Interviewer: The target is thioredoxin from Loigolactobacillus: MAVNSKATNFFSLIQQEWVLVDFWAAWCTPCQKTTPILLACEKEIPAVHVVRVNVDEEPTIAEKCQVQGLPTLMIFHNGKPVRRVAGYQPKERVRAALADLNVF

The starting nanobody, numbered sequentially, is: QVQLVESGGGVVQPGRSLRLSCAASGFISSILYMGWYRQAPGKQRELVASIELLFGWTNYADSVKGRFTISRDNSKNTMYLQMNSLKPEDTAVYYCATGGGALPADYEYWGQGTQVTVSS

A model of the two together, with the target as the first chain:
Amino acid sequence: MAVNSKATNFFSLIQQEWVLVDFWAAWCTPCQKTTPILLACEKEIPAVHVVRVNVDEEPTIAEKCQVQGLPTLMIFHNGKPVRRVAGYQPKERVRAALADLNVF
Amino acid sequence: QVQLVESGGGVVQPGRSLRLSCAASGFISSILYMGWYRQAPGKQRELVASIELLFGWTNYADSVKGRFTISRDNSKNTMYLQMNSLKPEDTAVYYCATGGGALPADYEYWGQGTQVTVSS
């Protein structure tokens, strides 16, 4: 189940073992395609948790993570960022990144 | 595009120290990791130390833990490798590298390398 992050809980949420952080905004058309892909990965891979960050509502989080464009995916392992992926990625590319990291 | 320039290599006796520097320029904000790799003659390039740029997490090869320290100066866009208690097996070309993830394949930009030679 995807969780919308706020400044007060983001750093707690990324402490889970594997977290996919979905940086998005309402004006970002490709973001509409990214979110369902990440939710499908979360449903299919029990170790994965999706956290969504609206960059207009949480600019401090976006700044801390140095998000430069949307969509942006960041993969966290136990609170440590281990990969940043800029731009839209099809599901097979997201799953390949998780496989490279030995998530499943 | 990111450009990386290493400095600080040289020839030293065992037990001595060297400090390597890596000056970075270009679109640095798109990367997540900076690190030092080394390659001895006839061997594969191996990770020595890395630093994660958002939260400052560091990682070290077992062979250098306790002797080497990676750090960076954000105001100068410079990464350092302090190498103490150097051993002959530390002899290698040392490369500064950066990339968008923690894995070796994620390192996209590489410097030209600086030679470190530890011999008596």

Designer: Every structure here is predicted, and each verdict on binding is computed from those structures rather than measured.

Interviewer: Should I expect S30T, in CDR1, to leave binding intact or change it?

Designer: Leave it intact, by prediction. Serine only grazes target R84, and threonine grazes both R84 and A86. Neither small polar side chain engages much, and the starting design remains the incumbent.

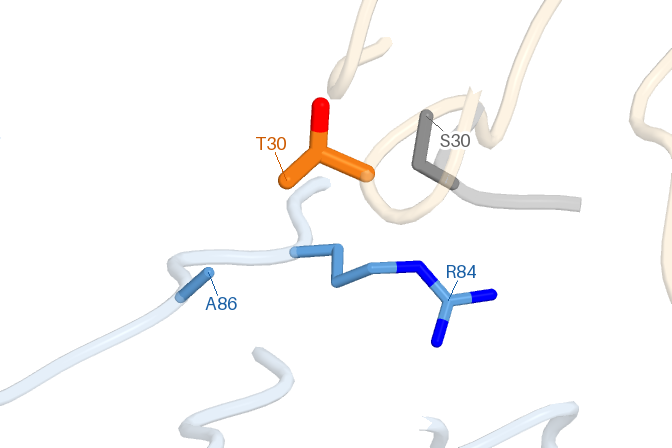
S30T near target R84 and A86, with the old side chain gray, the new one orange and target residues blue. Here and below, any dashes link polar atoms that lie close in one sampled model; only those that persist from model to model count as bonds in the text.

Interviewer: If A102V in CDR3 were the only difference, would binding stay the same?

Designer: No, predicted binding increases. Both residues rest against target V82 and form a backbone-to-backbone hydrogen bond with it. Valine's extra methyl groups may fill this hydrophobic spot better, although binder F55 loses contact with target K64. This candidate becomes the incumbent.

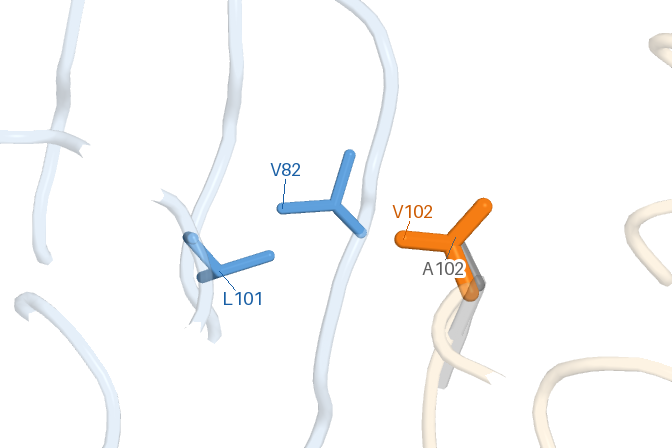
A102V with target V82 and L101.

Interviewer: Say we combine L32E and Y33D in CDR1 with L54H in CDR2. Gain, loss or no real change?

Designer: A large predicted loss. In the incumbent, L32 lies along target P81, V82 and R83, while Y33 touches V82 and hydrogen-bonds to the P81 backbone. Binder L54 meets target C65, Q66 and M74. The candidate cannot be placed reliably. Charges probably suit this largely nonpolar surface poorly, but no single swap can be blamed.

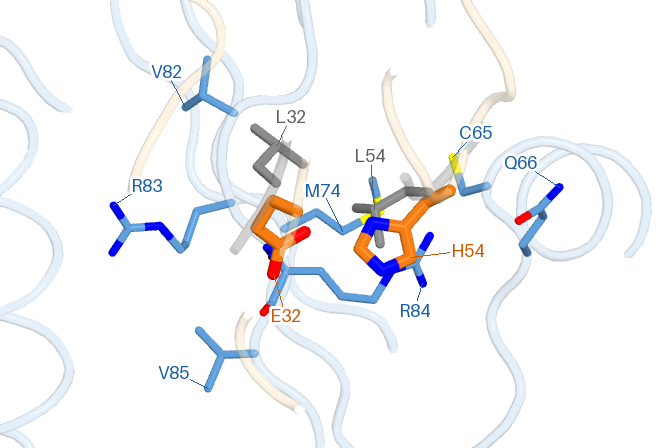
L54H and L32E with target C65, Q66, M74 and V82 to V85, the old binder overlaid on the new pose.

Interviewer: Would it bind better or worse after S30F, L53E and L54D?

Designer: Far worse, the prediction says. Binder S30 and L53 only brush target R84 and Q66, respectively, whereas L54 nestles by target C65 and M74. Burying an aspartate there could be costly, but the swaps come together and leave no trustworthy pose to inspect.

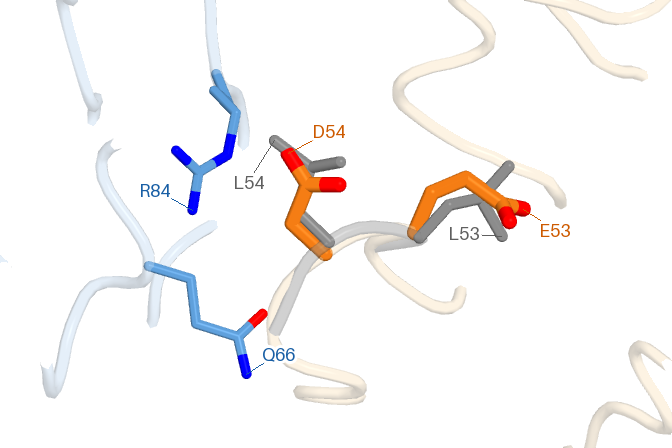
L54D and L53E with target Q66 and R84, the old binder overlaid on the new pose.

Interviewer: Should I expect D106L, in CDR3, to change binding?

Designer: Yes, for the worse, as modelled. D106 forms a salt bridge with target R83. Leucine still lies against that arginine but cannot pair with its charge, which probably explains the drop, even though binder F55 regains target K64.

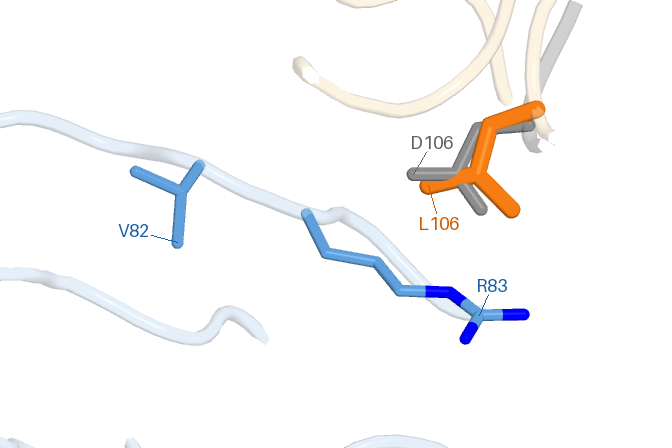
D106L with target V82 and R83.

Interviewer: If S29I, L32T and W57L were the only differences, would binding hold?

Designer: No, computed binding falls sharply. In the incumbent, S29 touches target Q68, L32 covers the target strand from P81 to R83, and W57 in CDR2 leans on target K80. Shrinking the latter two may remove useful packing, but the new pose is uncertain and the effects cannot be separated.

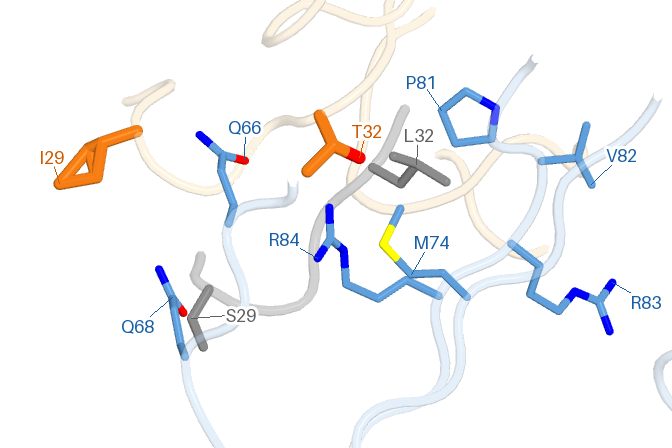
L32T and S29I with target Q66, Q68, M74 and P81 to R84.

Interviewer: Say we put L103D into CDR3. Gain, loss or no real change?

Designer: A large loss in predicted binding. L103 sits against target D100 and L101, on a helix, and with aspartate no dependable pose emerges. The swap likely both removes hydrophobic contact and brings a negative charge near the target's own aspartate.

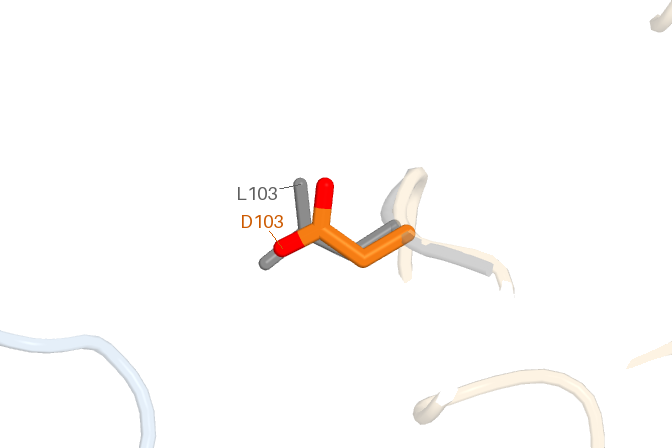
L103D, with the old binder overlaid on the new pose.

Interviewer: Would it bind better or worse after Y33W?

Designer: Neither, it is predicted to be similar. Tryptophan keeps the hydrogen bond to the target's P81 backbone and leans on K80 instead of V82. Binder F55 and W57 pick up target K64 and G79, respectively, without evident benefit. Either aromatic donor seems to serve, and Y33 stays.

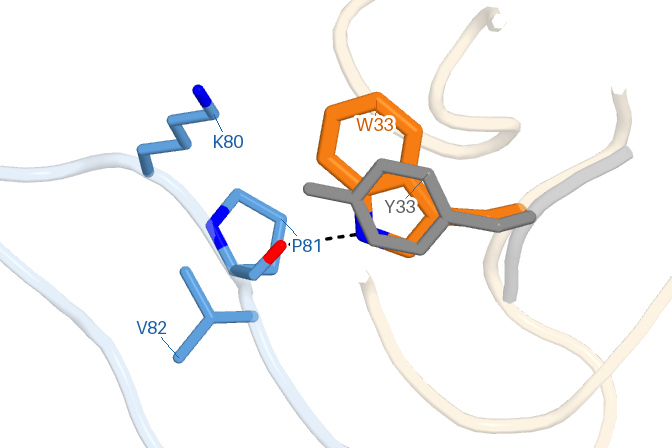
Y33W with target K80, P81 and V82.

Interviewer: Should I expect S29G to leave binding intact?

Designer: Yes, modelled binding is about the same. Serine's contact with target Q68 gives way to a backbone hydrogen bond with target R84, and binder F55 again reaches target K64. These changes may offset each other, and the incumbent keeps S29.

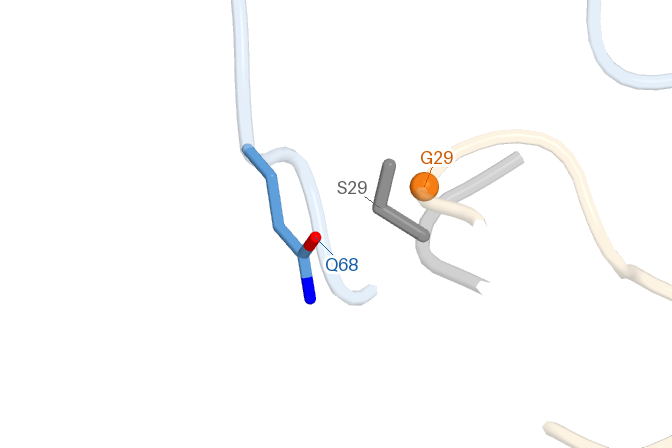
S29G with target Q68.

Interviewer: If L54I were the only difference, would binding stay the same?

Designer: No, it is predicted to increase. Isoleucine keeps leucine's contacts with target C65, Q66 and M74 and adds K64. Alongside, binder L53 gains a backbone hydrogen bond to target Q66, and binder F55 meets target K64. Branching nearer the backbone may seat CDR2 more snugly. The new incumbent carries V102 and I54.

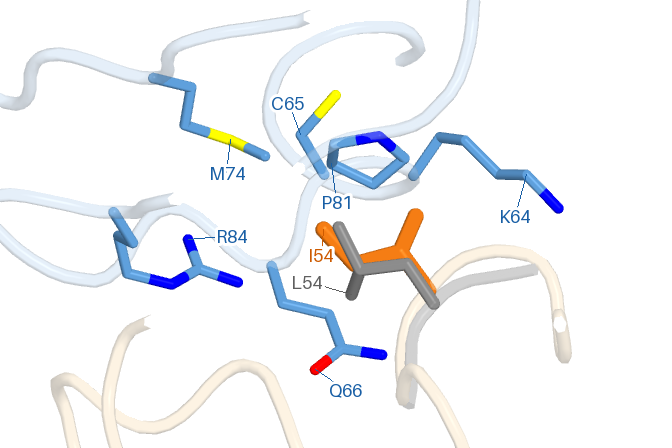
L54I with target K64, C65, Q66 and M74.

Interviewer: Say we introduce I31E, F55I and G101M. Gain, loss or no real change?

Designer: A heavy computed loss. Binder I31 has a backbone hydrogen bond to target R84, and G101 skims target V82 and R83. Binder F55 sits among target F11, K64, F76 and P81. Removing its ring from that aromatic patch is a plausible cause, though the swap is not isolated and the candidate has no reliable placement.

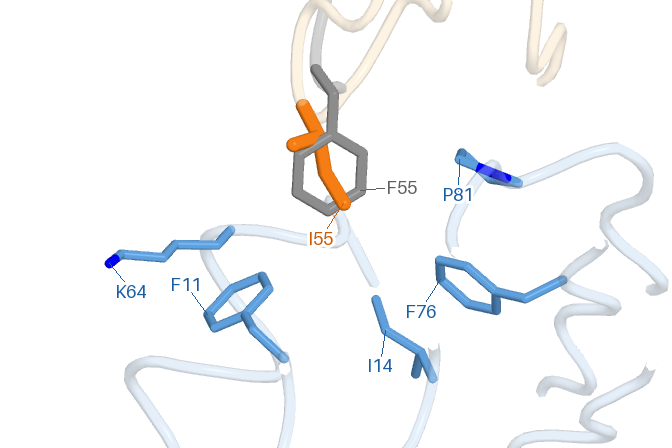
F55I with target F11, I14, K64, F76 and P81.

Interviewer: Better or worse after I54V?

Designer: Neither, by prediction. Valine keeps only target C65 among isoleucine's packing partners, but makes a backbone hydrogen bond to target K64. A smaller beta-branched hydrophobe apparently suffices. I54 stays.

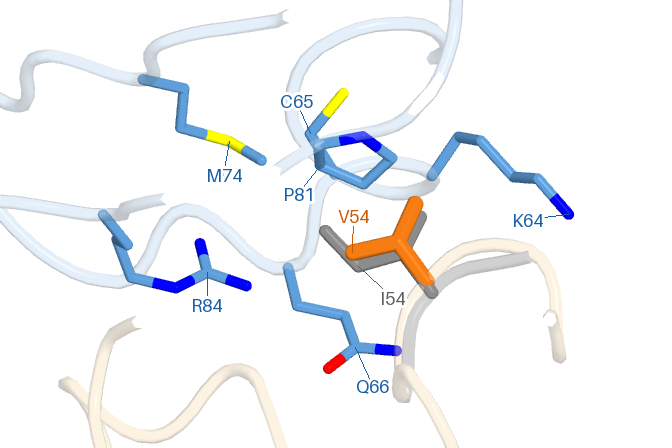
I54V with target K64, C65, Q66 and M74.

Interviewer: Should I expect Y33L to leave binding intact or change it?

Designer: Change it, with predicted binding far worse. Tyrosine hydrogen-bonds to the target's P81 backbone and touches V82, while leucine finds no consistent contact. Since tryptophan is tolerated, this position seems to need a large ring that can donate a hydrogen bond.

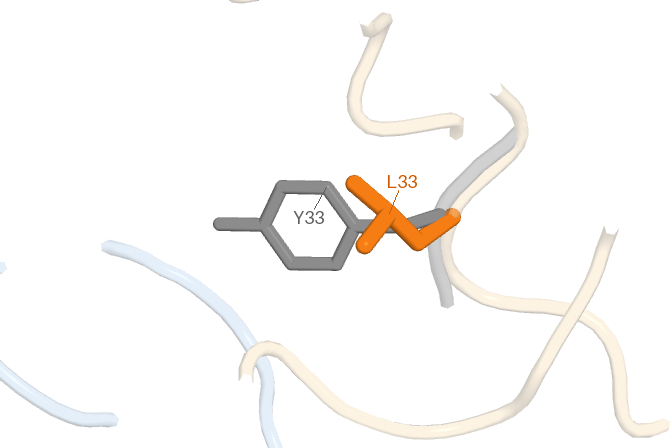
Y33L, with the old binder overlaid on the new pose.

Interviewer: With S30N, L53I and G100S together, would binding stay the same?

Designer: No, computed binding increases. Binder residue 30 now grazes target Q68 and R84 instead of R84 and A86. Binder I53 merely brushes target Q66, losing the backbone hydrogen bond, and S100 keeps glycine's backbone pairing with target R84. These contacts do not explain the gain, and all three swaps enter the incumbent together.

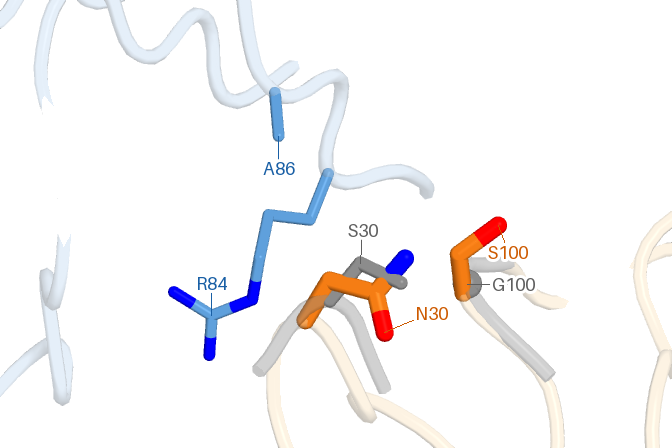
G100S and S30N with target R84 and A86.

Interviewer: Say we add N30W, Y33L and S100W. Gain, loss or no real change?

Designer: A predicted loss. W30 trades light contacts for packing against target A86, and W100 adds target R83 while keeping the backbone bond to R84. L33 again loses tyrosine's hold on target P81 and V82. Given its effect alone, Y33L is the likely cause.

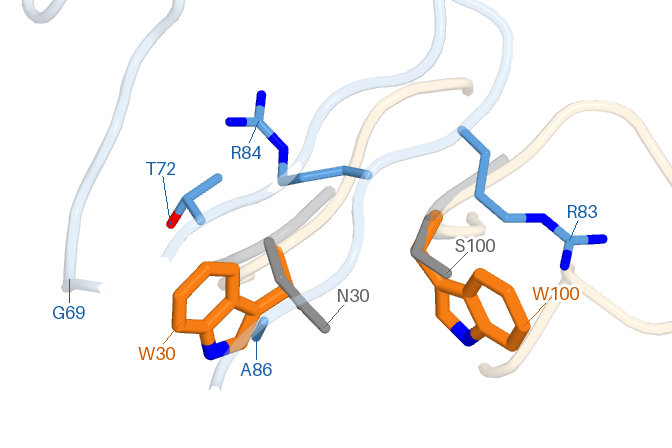
N30W and S100W with target G69, T72, R83, R84 and A86.

Interviewer: Would it bind better or worse after S100T?

Designer: Neither, it is expected to be similar. The bond to target R84 persists, presumably because it uses only backbone atoms. Binder N30 gains a backbone hydrogen bond to target Q68 with no clear benefit, so S100 stays.

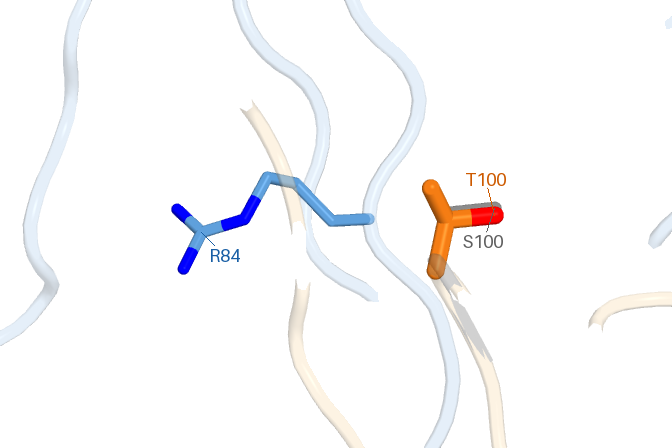
S100T with target R84.

Interviewer: Should I expect L32I to leave binding intact or change it?

Designer: Change it, for the worse, as modelled. Isoleucine still covers target P81 to R83 and adds R84. However, binder I31 loses its backbone hydrogen bond to target R84, and binder I54 loses target K64. Beta-branching here may nudge other contacts out of place.

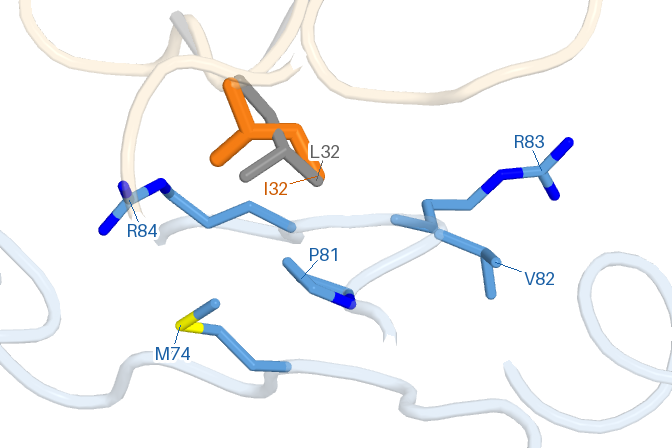
L32I with target M74 and P81 to R84.

Interviewer: Which candidate ranks best overall?

Designer: The one carrying S30N, L53I, L54I, G100S and A102V. It is predicted to bind far better than the start, with a confidently modelled interface. Its sequence is: QVQLVESGGGVVQPGRSLRLSCAASGFISNILYMGWYRQAPGKQRELVASIEIIFGWTNYADSVKGRFTISRDNSKNTMYLQMNSLKPEDTAVYYCATGSGVLPADYEYWGQGTQVTVSS

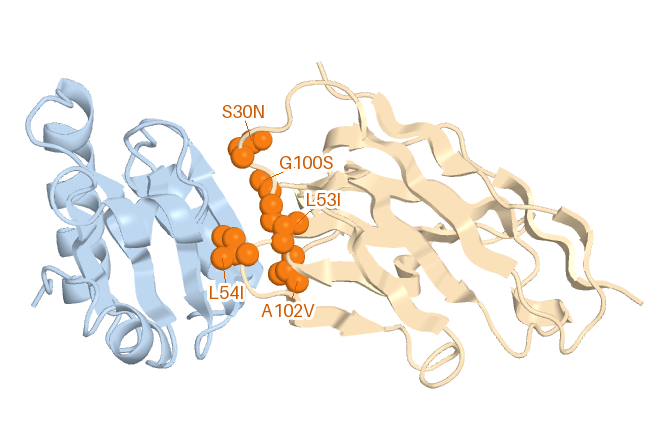
The final complex, with the target pale blue, the binder pale orange and side chains that differ from the start as orange spheres.

Interviewer: What does this target want from a binder?

Designer: The predictions favor a grip along the target strand from K80 to R84. Binder I31, S100 and V102 supply backbone hydrogen bonds, and E52 and W57 rest on target P81 and K80. On the binder, they prefer leucine at 32, an aromatic donor at 33, valine over alanine at 102, and an acid at 106 facing target R83.

Around that strand, they favor hydrophobic binder residues: isoleucine or valine at 54 by target C65, leucine at 103 by target L101, and probably phenylalanine at 55 by target F11 and F76. Binder positions 29, 30 and 100 tolerate modest swaps. Avoid aspartate at 103, leucine at 33 or 106, isoleucine at 32 and, on the weaker evidence of combined swaps, polar or charged residues at 32 and 54.